# Substitutions in a minibinder against a Chitinophagia DUF1573 domain-containing protein

Target sequence: MKKIIAIASAALLLAAACKQTPSVPATDAAGQTVDATALVTAPADTVTYDTTTFTTIEWIDPIEKELGKLVPGKEIEITWRFRNSGQLPLIIENVGATCGCTIPEKPEQPFAPGQTGTIRAKFNGSGSGFILKQVFVTANTKPSREHTLVFKAEVTDKK

Starting binder sequence: SMAERLRRFFAQYFRYIRDKGASPGMVRNILRLYEQYREELPEELERLYREVREKYREELPELQ

Modelled complex:
Amino acid sequence: MKKIIAIASAALLLAAACKQTPSVPATDAAGQTVDATALVTAPADTVTYDTTTFTTIEWIDPIEKELGKLVPGKEIEITWRFRNSGQLPLIIENVGATCGCTIPEKPEQPFAPGQTGTIRAKFNGSGSGFILKQVFVTANTKPSREHTLVFKAEVTDKK
Amino acid sequence: SMAERLRRFFAQYFRYIRDKGASPGMVRNILRLYEQYREELPEELERLYREVREKYREELPELQ
């Protein structure tokens, strides 16, 4: 009996810590910095969402991919498969990238519970040497709406 | 209930699209998804649905 309290206490402490970690924002319209707490609580997806409308996502493929050596200037396609692991339709609301060298493709259909989908991005093969590129996905998912996909490679003529 | 979760789901997406907009393809697919469930959902969603359709009348003429 006493050991059930330890598990419940850990859950209660985590909940209390979450409530205690929200700092008071000091932001004003003057454009001054200082609102690190609002920025640190994660990108917009931690702002008072009604999570009863959210599902969950399971990444079938690793979210960080090592591609090895790529031929300079040769376009390739990178894919990340996912599954809607929750109970509501999964909506991919946005897919972006850090540079024009990487063109993401946003799947526009909803994904039913249990359905799989694919995030696709095309890389044009620009640059030389080691590269790291990011693809950002926003969806109606908990605990986070935002997902960062990464691919790493070396763009080189060497074999 | 699942019906209540779906009601909140559609209400949130319709309000978001009405207030902030979304890509025409995403709007089309959400409207089509709603149409699959609309007979099981409260009548109040129909107003939001019509507002979204009207907002995208020119971008999604196939919905008219």
């Amino acid at each position: 009996m006493k050991k059930i309290i330890a598990i419940a206490s850990a859950a209660l402490l985590l909940a209390a810590a979450c409530k205690q970690t929200p700092s008071v924002p000091a932001t004003d319209a003057a454009g001054q910095t200082v609102d690190a707490t609002a920025l640190v609580t994660a990108p917009a997806d931690t702002v008072t969402y009604d999570t009863t409308t959210f599902t969950t996502i399971e990444w079938i493929d690793p979210i960080e991919k090592e591609l090895g050596k790529l031929v300079p200037g040769k376009e390739i396609e990178i894919t990340w498969r996912f599954r809607n692991s929750g109970q509501l339709p999964l909506i991919i609301e946005n897919v972006g990238a850090t540079c024009g060298c990487t063109i993401p493709e946003k799947p526009e259909q909803p994904f039913a519970p249990g359905q799989t989908g694919t995030i696709r991005a095309k890389f044009n093969g620009s640059g030389s040497g080691f590269i790291l590129k990011q693809v950002f996905v926003t969806a109606n998912t908990k605990p986070s709406r935002e997902h960062t996909l990464v691919f790493k490679a070396e763009v080189t003529d060497k074999k | 209930s699942m019906a209540e979760r779906l009601r909140r789901f559609f209400a949130q997406y319709f309000r978001y699209i009405r207030d902030k907009g979304a890509s025409p393809g995403m709007v089309r697919n959400i409207l089509r998804l709603y149409e699959q469930y609309r007979e099981e959902l409260p009548e109040e969603l129909e107003r939001l649905y019509r507002e979204v359709r009207e907002k995208y009348r020119e971008e999604l003429p196939e919905l008219q």

The site on this DUF1573 domain-containing protein consists mostly of loops. Target residues L88, P89, I91 and P110 offer a nonpolar surface, bordered by the polar T53, Q87, E93, E108 and Q109. The 64-residue binder meets it with helices 1 and 2.

Structures and binding changes alike are computed predictions, not measurements. Each mutant is compared with the template, the best design up to that point, and all substitutions are in the binder.

## K20R and I30L

The predicted effect of K20R and I30L on binding is positive. In helix 2, I30 packs against target I91, whereas L30 meets target P110. Binder M26 trades a backbone hydrogen bond to target E108 for packing against E108 and Q109. Position 20 has no stable target contact in either form, so leucine is the likelier contributor. This mutant becomes the template.

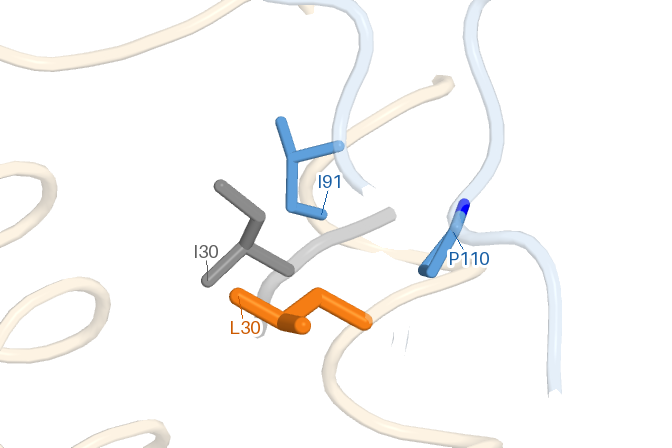
I30L beside target I91 and P110, with the old side chain gray, the new one orange and target residues blue. Here and below, any dashes link polar atoms that lie close in one sampled model; some don't hold up in repeat predictions, and the text doesn't count them.

## L6F and M26Q

The effect of L6F and M26Q on modelled binding is strongly detrimental. F6 keeps the leucine's contacts with target L88 and P89. M26 lies against target I91, E108 and Q109, but Q26 retains only E108. A polar amide may be a poor partner for I91, although the larger ring at position 6 could also contribute. The binder shifts position.

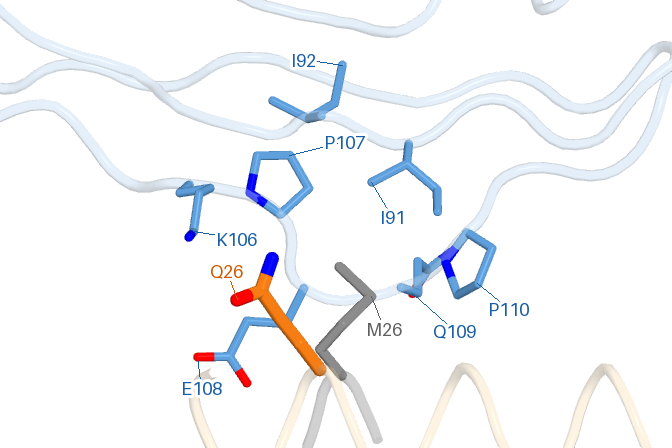
M26Q near target I91, E108 and Q109.

## M26S and L30T

As a result of M26S and L30T, much predicted affinity is lost. In the template, these helix 2 residues together cover target I91, E108, Q109 and P110. Smaller, more polar side chains probably leave that surface poorly filled, but the mutant cannot be placed reliably, so its contacts are unknown.

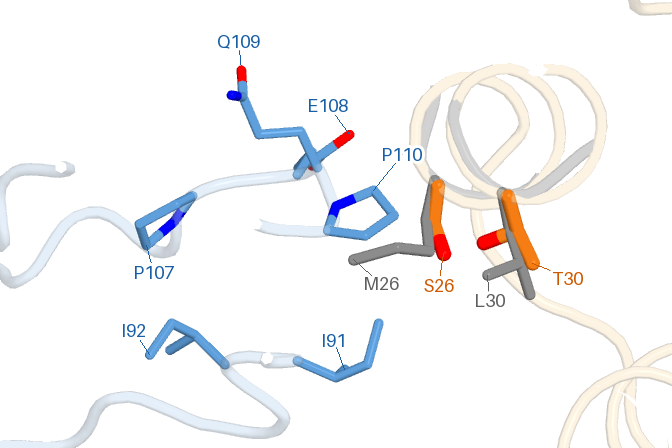
M26S and L30T, overlaid on the template's pose, near target I91, E108, Q109 and P110.

## R8Q and L33A

The computed effect of R8Q and L33A on binding is strongly negative. Binder R8 forms a salt bridge with target D50 and a hydrogen bond with T52, while binder L33 rests on target P89 and P110. No dependable binding arrangement emerges for the mutant. Loss of the charge, of the nonpolar bulk, or of both could be responsible.

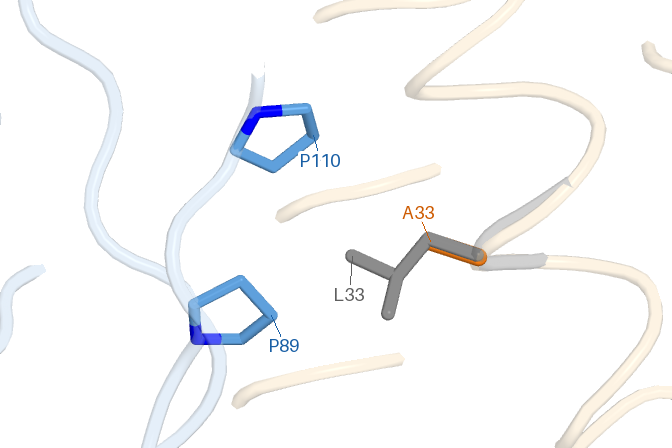
L33A, overlaid on the template's pose, beside target P89 and P110.

## R5M and Y37K

R5M and Y37K are predicted to be highly detrimental to binding. R5, in helix 1, hydrogen-bonds to target Q87 and the backbone of T52 and F54; methionine keeps only its packing against target L88. The binder moves, and its M26 loses contact with target E108 and Q109. Position 37 has no lasting target contact before or after, though an indirect effect remains possible.

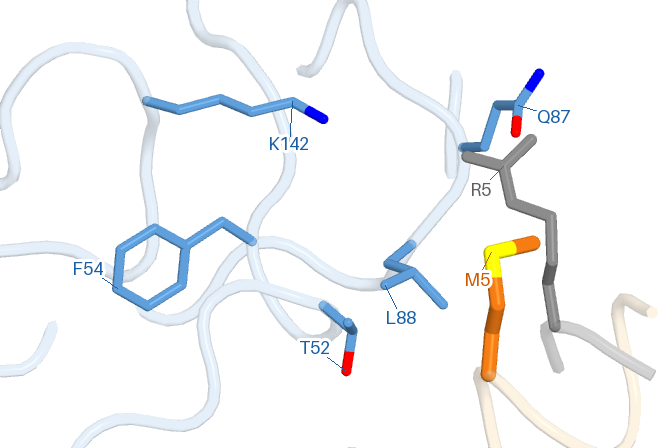
R5M among target T52, F54, Q87 and L88.

## G25N

As a result of G25N, predicted affinity is gained. Glycine and asparagine both only graze target E108, so direct contacts do not explain the gain. The pose changes, and replacing a flexible glycine may steady helix 2. G25N joins K20R and I30L in the template.

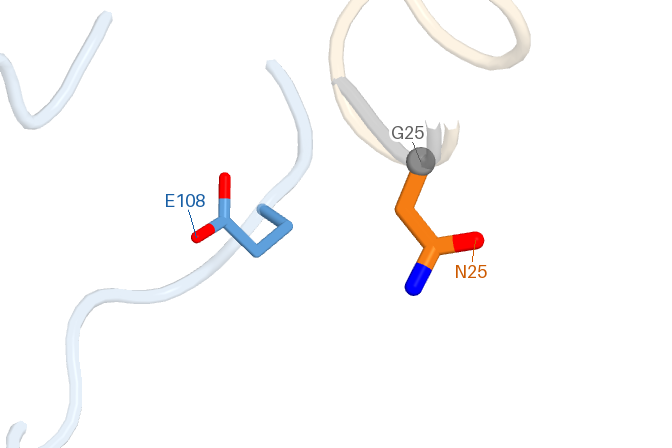
G25N beside target E108, with the previous binder overlaid on the new pose.

## L30I

The predicted effect of the reversion L30I on binding is strongly negative. Residue 30 switches from target P110 back to I91 and the binder shifts. Its M26 stops packing against target I91 and E108, and new contacts at binder positions 5, 26 and 29 do not compensate. This single substitution isolates the preference for leucine over its isomer, perhaps because branching next to the backbone fits poorly here.

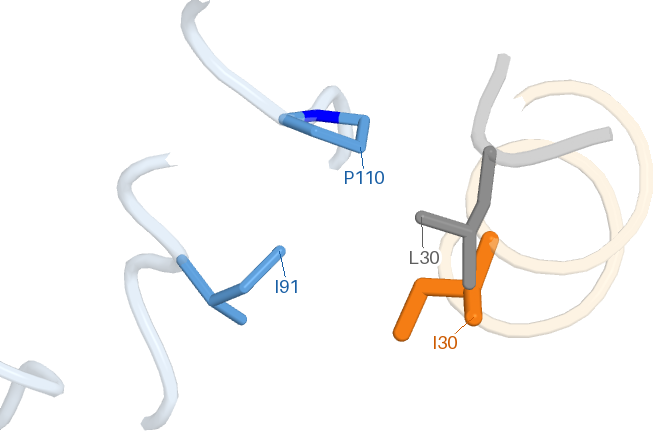
L30I beside target I91 and P110.

## F9K and Y13I

The effect of F9K and Y13I on computed binding is severely detrimental. In the template, F9 covers target P89 and I91, and Y13 touches I91 while hydrogen-bonding to target E93. The mutant's placement is uncertain. Lysine would bring a charge to a nonpolar patch and isoleucine lacks the hydroxyl, so either could be costly.

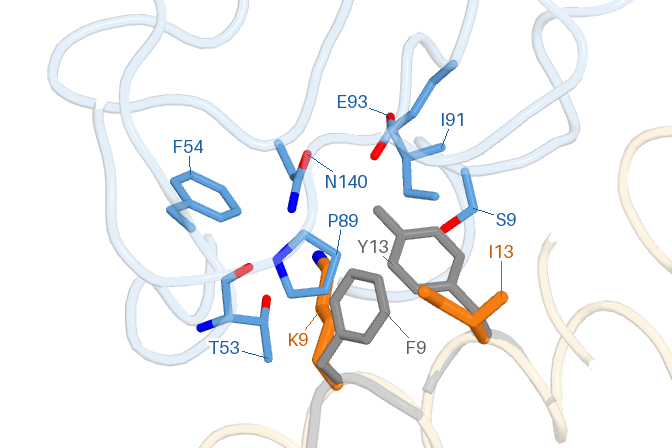
F9K and Y13I, overlaid on the template's pose, near target P89, I91 and E93.

## R8K and F9W

With R8K and F9W, predicted affinity is essentially neither gained nor lost. W9 keeps the phenylalanine's contacts, reaches target T53 and P110, and hydrogen-bonds to the P89 backbone. However, K8 lacks the salt bridge to target D50, and binder L30 leaves P110 in the altered pose. These gains and losses may cancel. The template is unchanged.

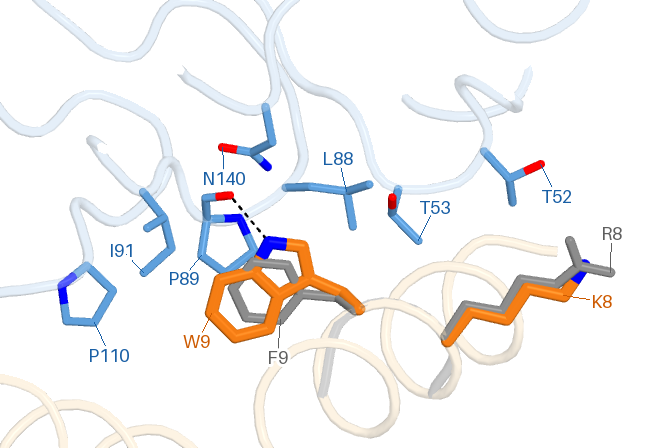
F9W and R8K near target T52, T53, P89, I91 and P110, with the template overlaid on the new pose.

## N29T and L30M

The modelled effect of N29T and L30M on binding is negative. T29 packs against target Q109 and P110 but lacks the asparagine's hydrogen bond to the E108 backbone; M30 still meets P110. As the binder repositions, its N25 bonds to that backbone and F9 reaches target T53, but L6 leaves target P89 and Y13 loses its bond to target E93. The cost may therefore lie partly in helix 1.

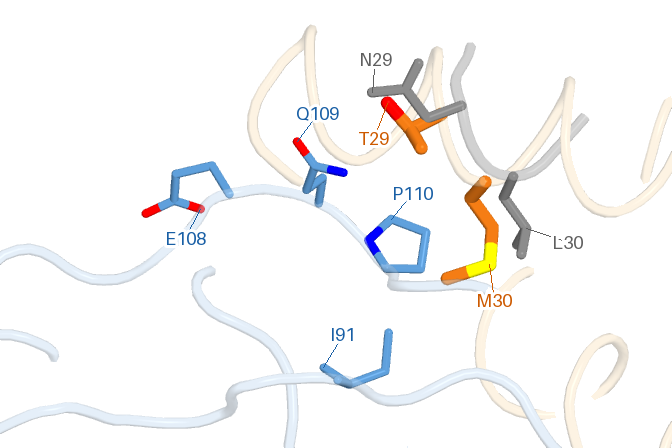
N29T and L30M near target E108, Q109 and P110.

## Q12E and L30T

Q12E and L30T have a strongly detrimental effect on predicted binding. In the template, Q12 only brushes target T53, while L30 rests on target P110. The mutant has no reliable pose. Threonine branches next to the backbone, as isoleucine does, which makes position 30 a plausible cause, but the added negative charge is not tested separately.

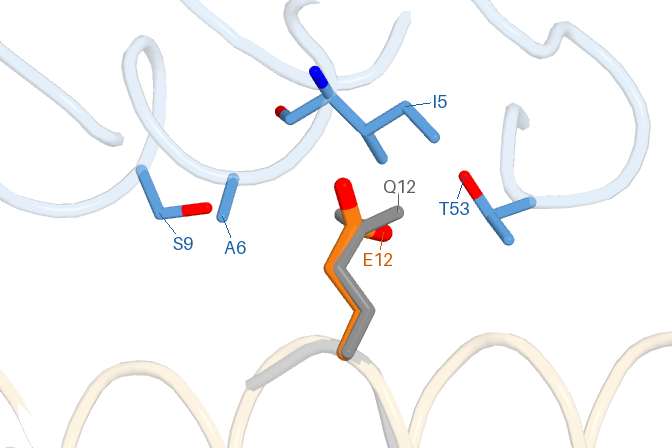
Q12E, overlaid on the template's pose, near target I5, A6, S9 and T53.

## R5A and Y16A

After R5A and Y16A, expected affinity is about the same. A5 still touches target L88 but gives up the hydrogen bonds to the T52 and F54 backbone. Position 16 makes no persistent contact either way. Relief of repulsion from target K142 may offset the loss, as may new packing of binder F9 against target T53 in the shifted pose. Arginine thus appears dispensable in this setting, though the template retains it.

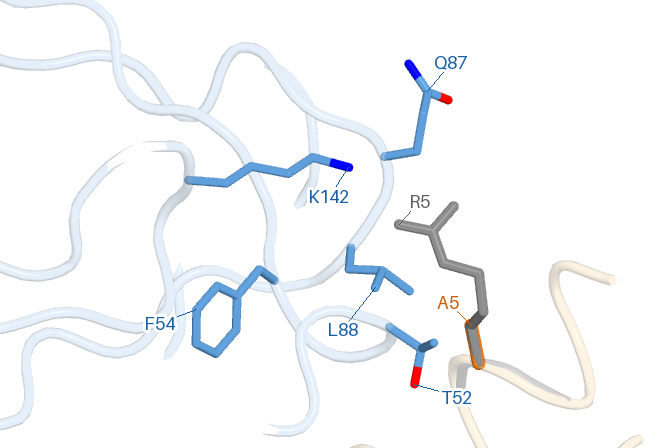
R5A among target T52, F54, L88 and K142.

## L33M and E40Y

The predicted effect of L33M and E40Y on binding is positive. M33 preserves packing against target P89 and P110 and extends to A112 as the pose adjusts. Neither residue at position 40 engages the target steadily. The longer, flexible methionine is the more direct explanation, although it is not tested alone. Both substitutions enter the template.

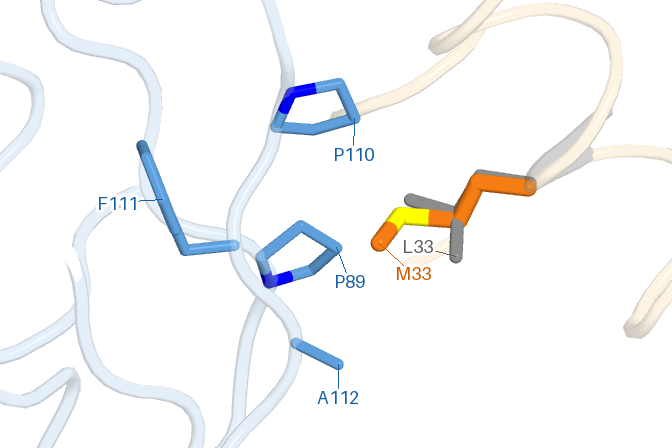
L33M near target P89, P110 and A112, with the previous binder overlaid on the new pose.

## R5S and R8F

The effect of R5S and R8F on modelled binding is detrimental. S5 keeps contact with target L88 without the hydrogen bonds to the T52 and F54 backbone. F8 lies against target T52 in place of the salt bridge to D50. Since alanine at position 5 is tolerated in an earlier template, the missing salt bridge may matter more.

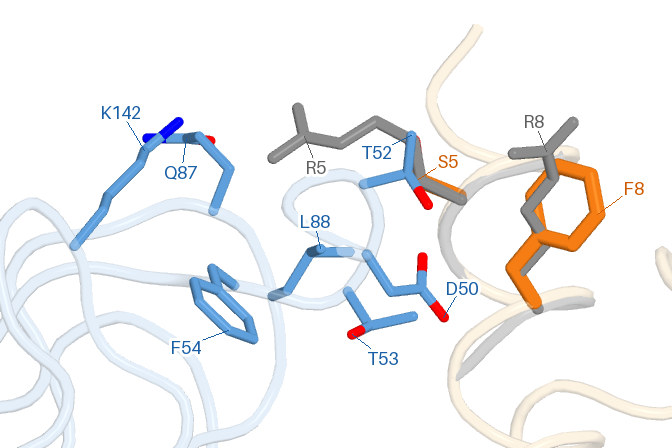
R5S and R8F near target D50, T52, F54 and L88.

## Y13L and Y16V

As a result of Y13L and Y16V, computed affinity is lost. L13 still packs against target I91 but cannot hydrogen-bond to E93, and position 16 remains without a stable contact. Binder R5 and N25 gain contacts with target Q87 and E108, respectively. The net loss suggests that tyrosine supplies more than nonpolar bulk at position 13.

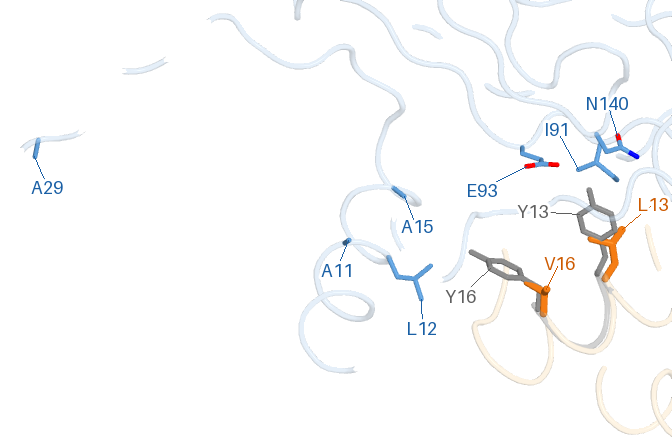
Y13L and Y16V with target residues including I91, E93 and N140.

## R5D and S23Y

The predicted effect of R5D and S23Y on binding is strongly negative. D5 touches target L88 but loses the backbone hydrogen bonds, and binder R8 parts from target D50 as the pose changes. In the binder's loop, S23 hydrogen-bonds to target E108, which Y23 scarcely reaches. Polar contacts are lost in both regions, and either loss could account for the decline.

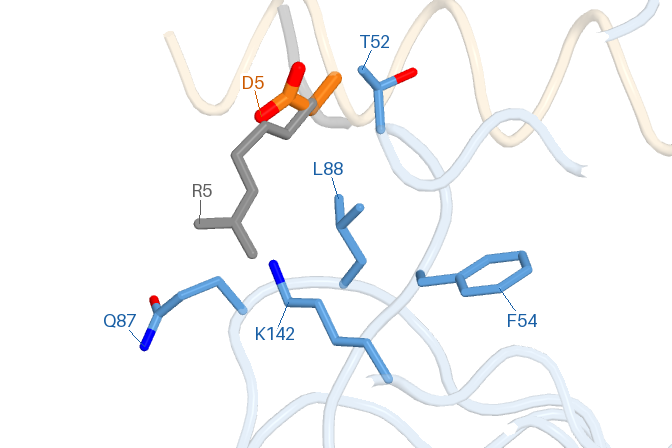
R5D among target T52, F54, L88 and K142.

## R5F and L30F

R5F and L30F are highly detrimental to modelled binding. The template's R5 bonds to the backbone of target T52 and F54, and its L30 fits against target P110. Rigid rings may crowd either location, but the mutant's placement is too uncertain to tell.

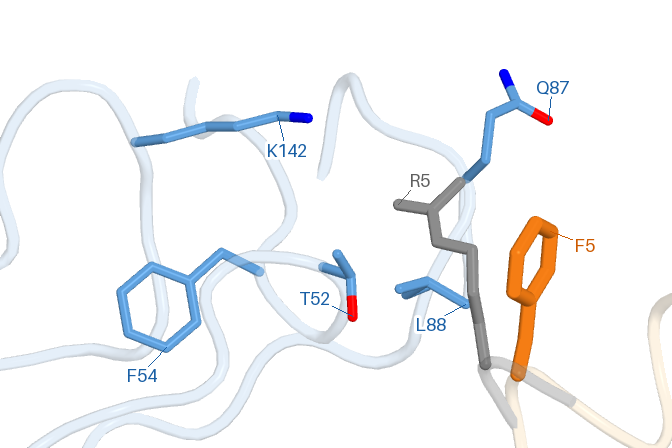
R5F, overlaid on the template's pose, among target T52, F54, Q87 and L88.

## R5H and F9M

As a result of R5H and F9M, predicted affinity falls sharply. Histidine has less reach than arginine toward the backbone of target T52 and F54, and methionine removes the ring covering target P89 and I91. Losing that ring is a plausible cause, but no trustworthy pose is available to support this.

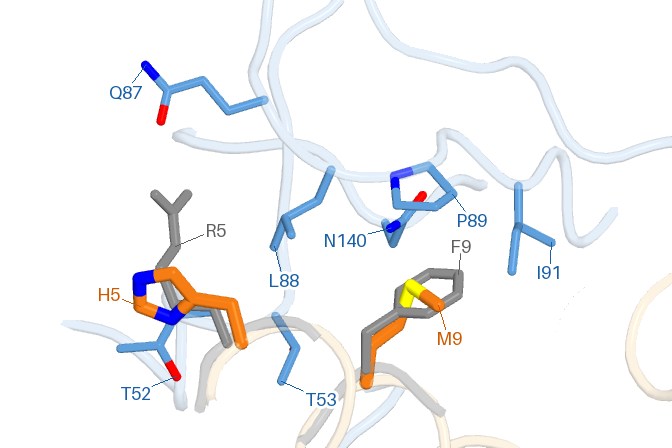
R5H and F9M near target T52, L88, P89 and I91.

## The final design

The best design carries K20R, G25N, I30L, L33M and E40Y. Its predicted binding is far better than that of the starting binder, and its interface is modelled with confidence.

Final binder sequence: SMAERLRRFFAQYFRYIRDRGASPNMVRNLLRMYEQYREYLPEELERLYREVREKYREELPELQ

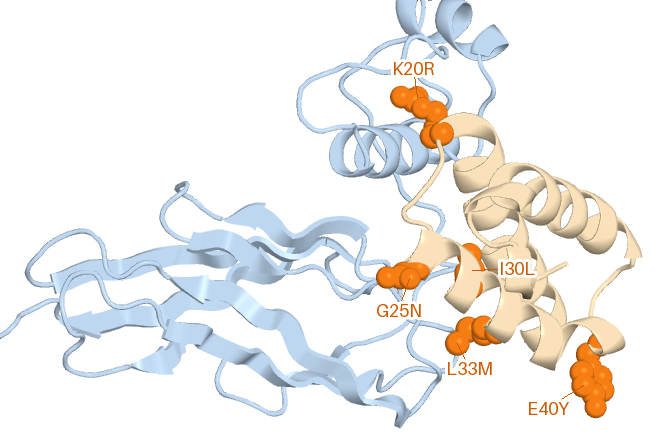
The final complex, with the target pale blue, the binder pale orange and side chains that differ from the start shown as orange spheres.

## What the target wants from a binder

The predictions favor closely fitted nonpolar side chains over target L88, P89, I91 and P110. Binder helix 2 supplies M26, L30 and M33, the last also reaching target A112. Leucine at position 30 is the best-supported packing choice, since isoleucine alone causes a large predicted loss. Helix 1 supplies L6 and an aromatic residue at position 9, where tryptophan is tolerated alongside R8K.

Around this core, the favored design pairs binder R8 with target D50, binder Y13 with target E93, and binder S23 and N29 with target E108. Asparagine is preferred to glycine at position 25 despite little direct contact. Binder R5 bonds to the target backbone, but alanine is tolerated there alongside Y16A.

The predictions argue against isoleucine or threonine at position 30, small or polar replacements in the nonpolar core, and removal of the polar contacts with target D50, E93 and E108. Most of this evidence comes from paired substitutions, so the individual preferences remain inferences.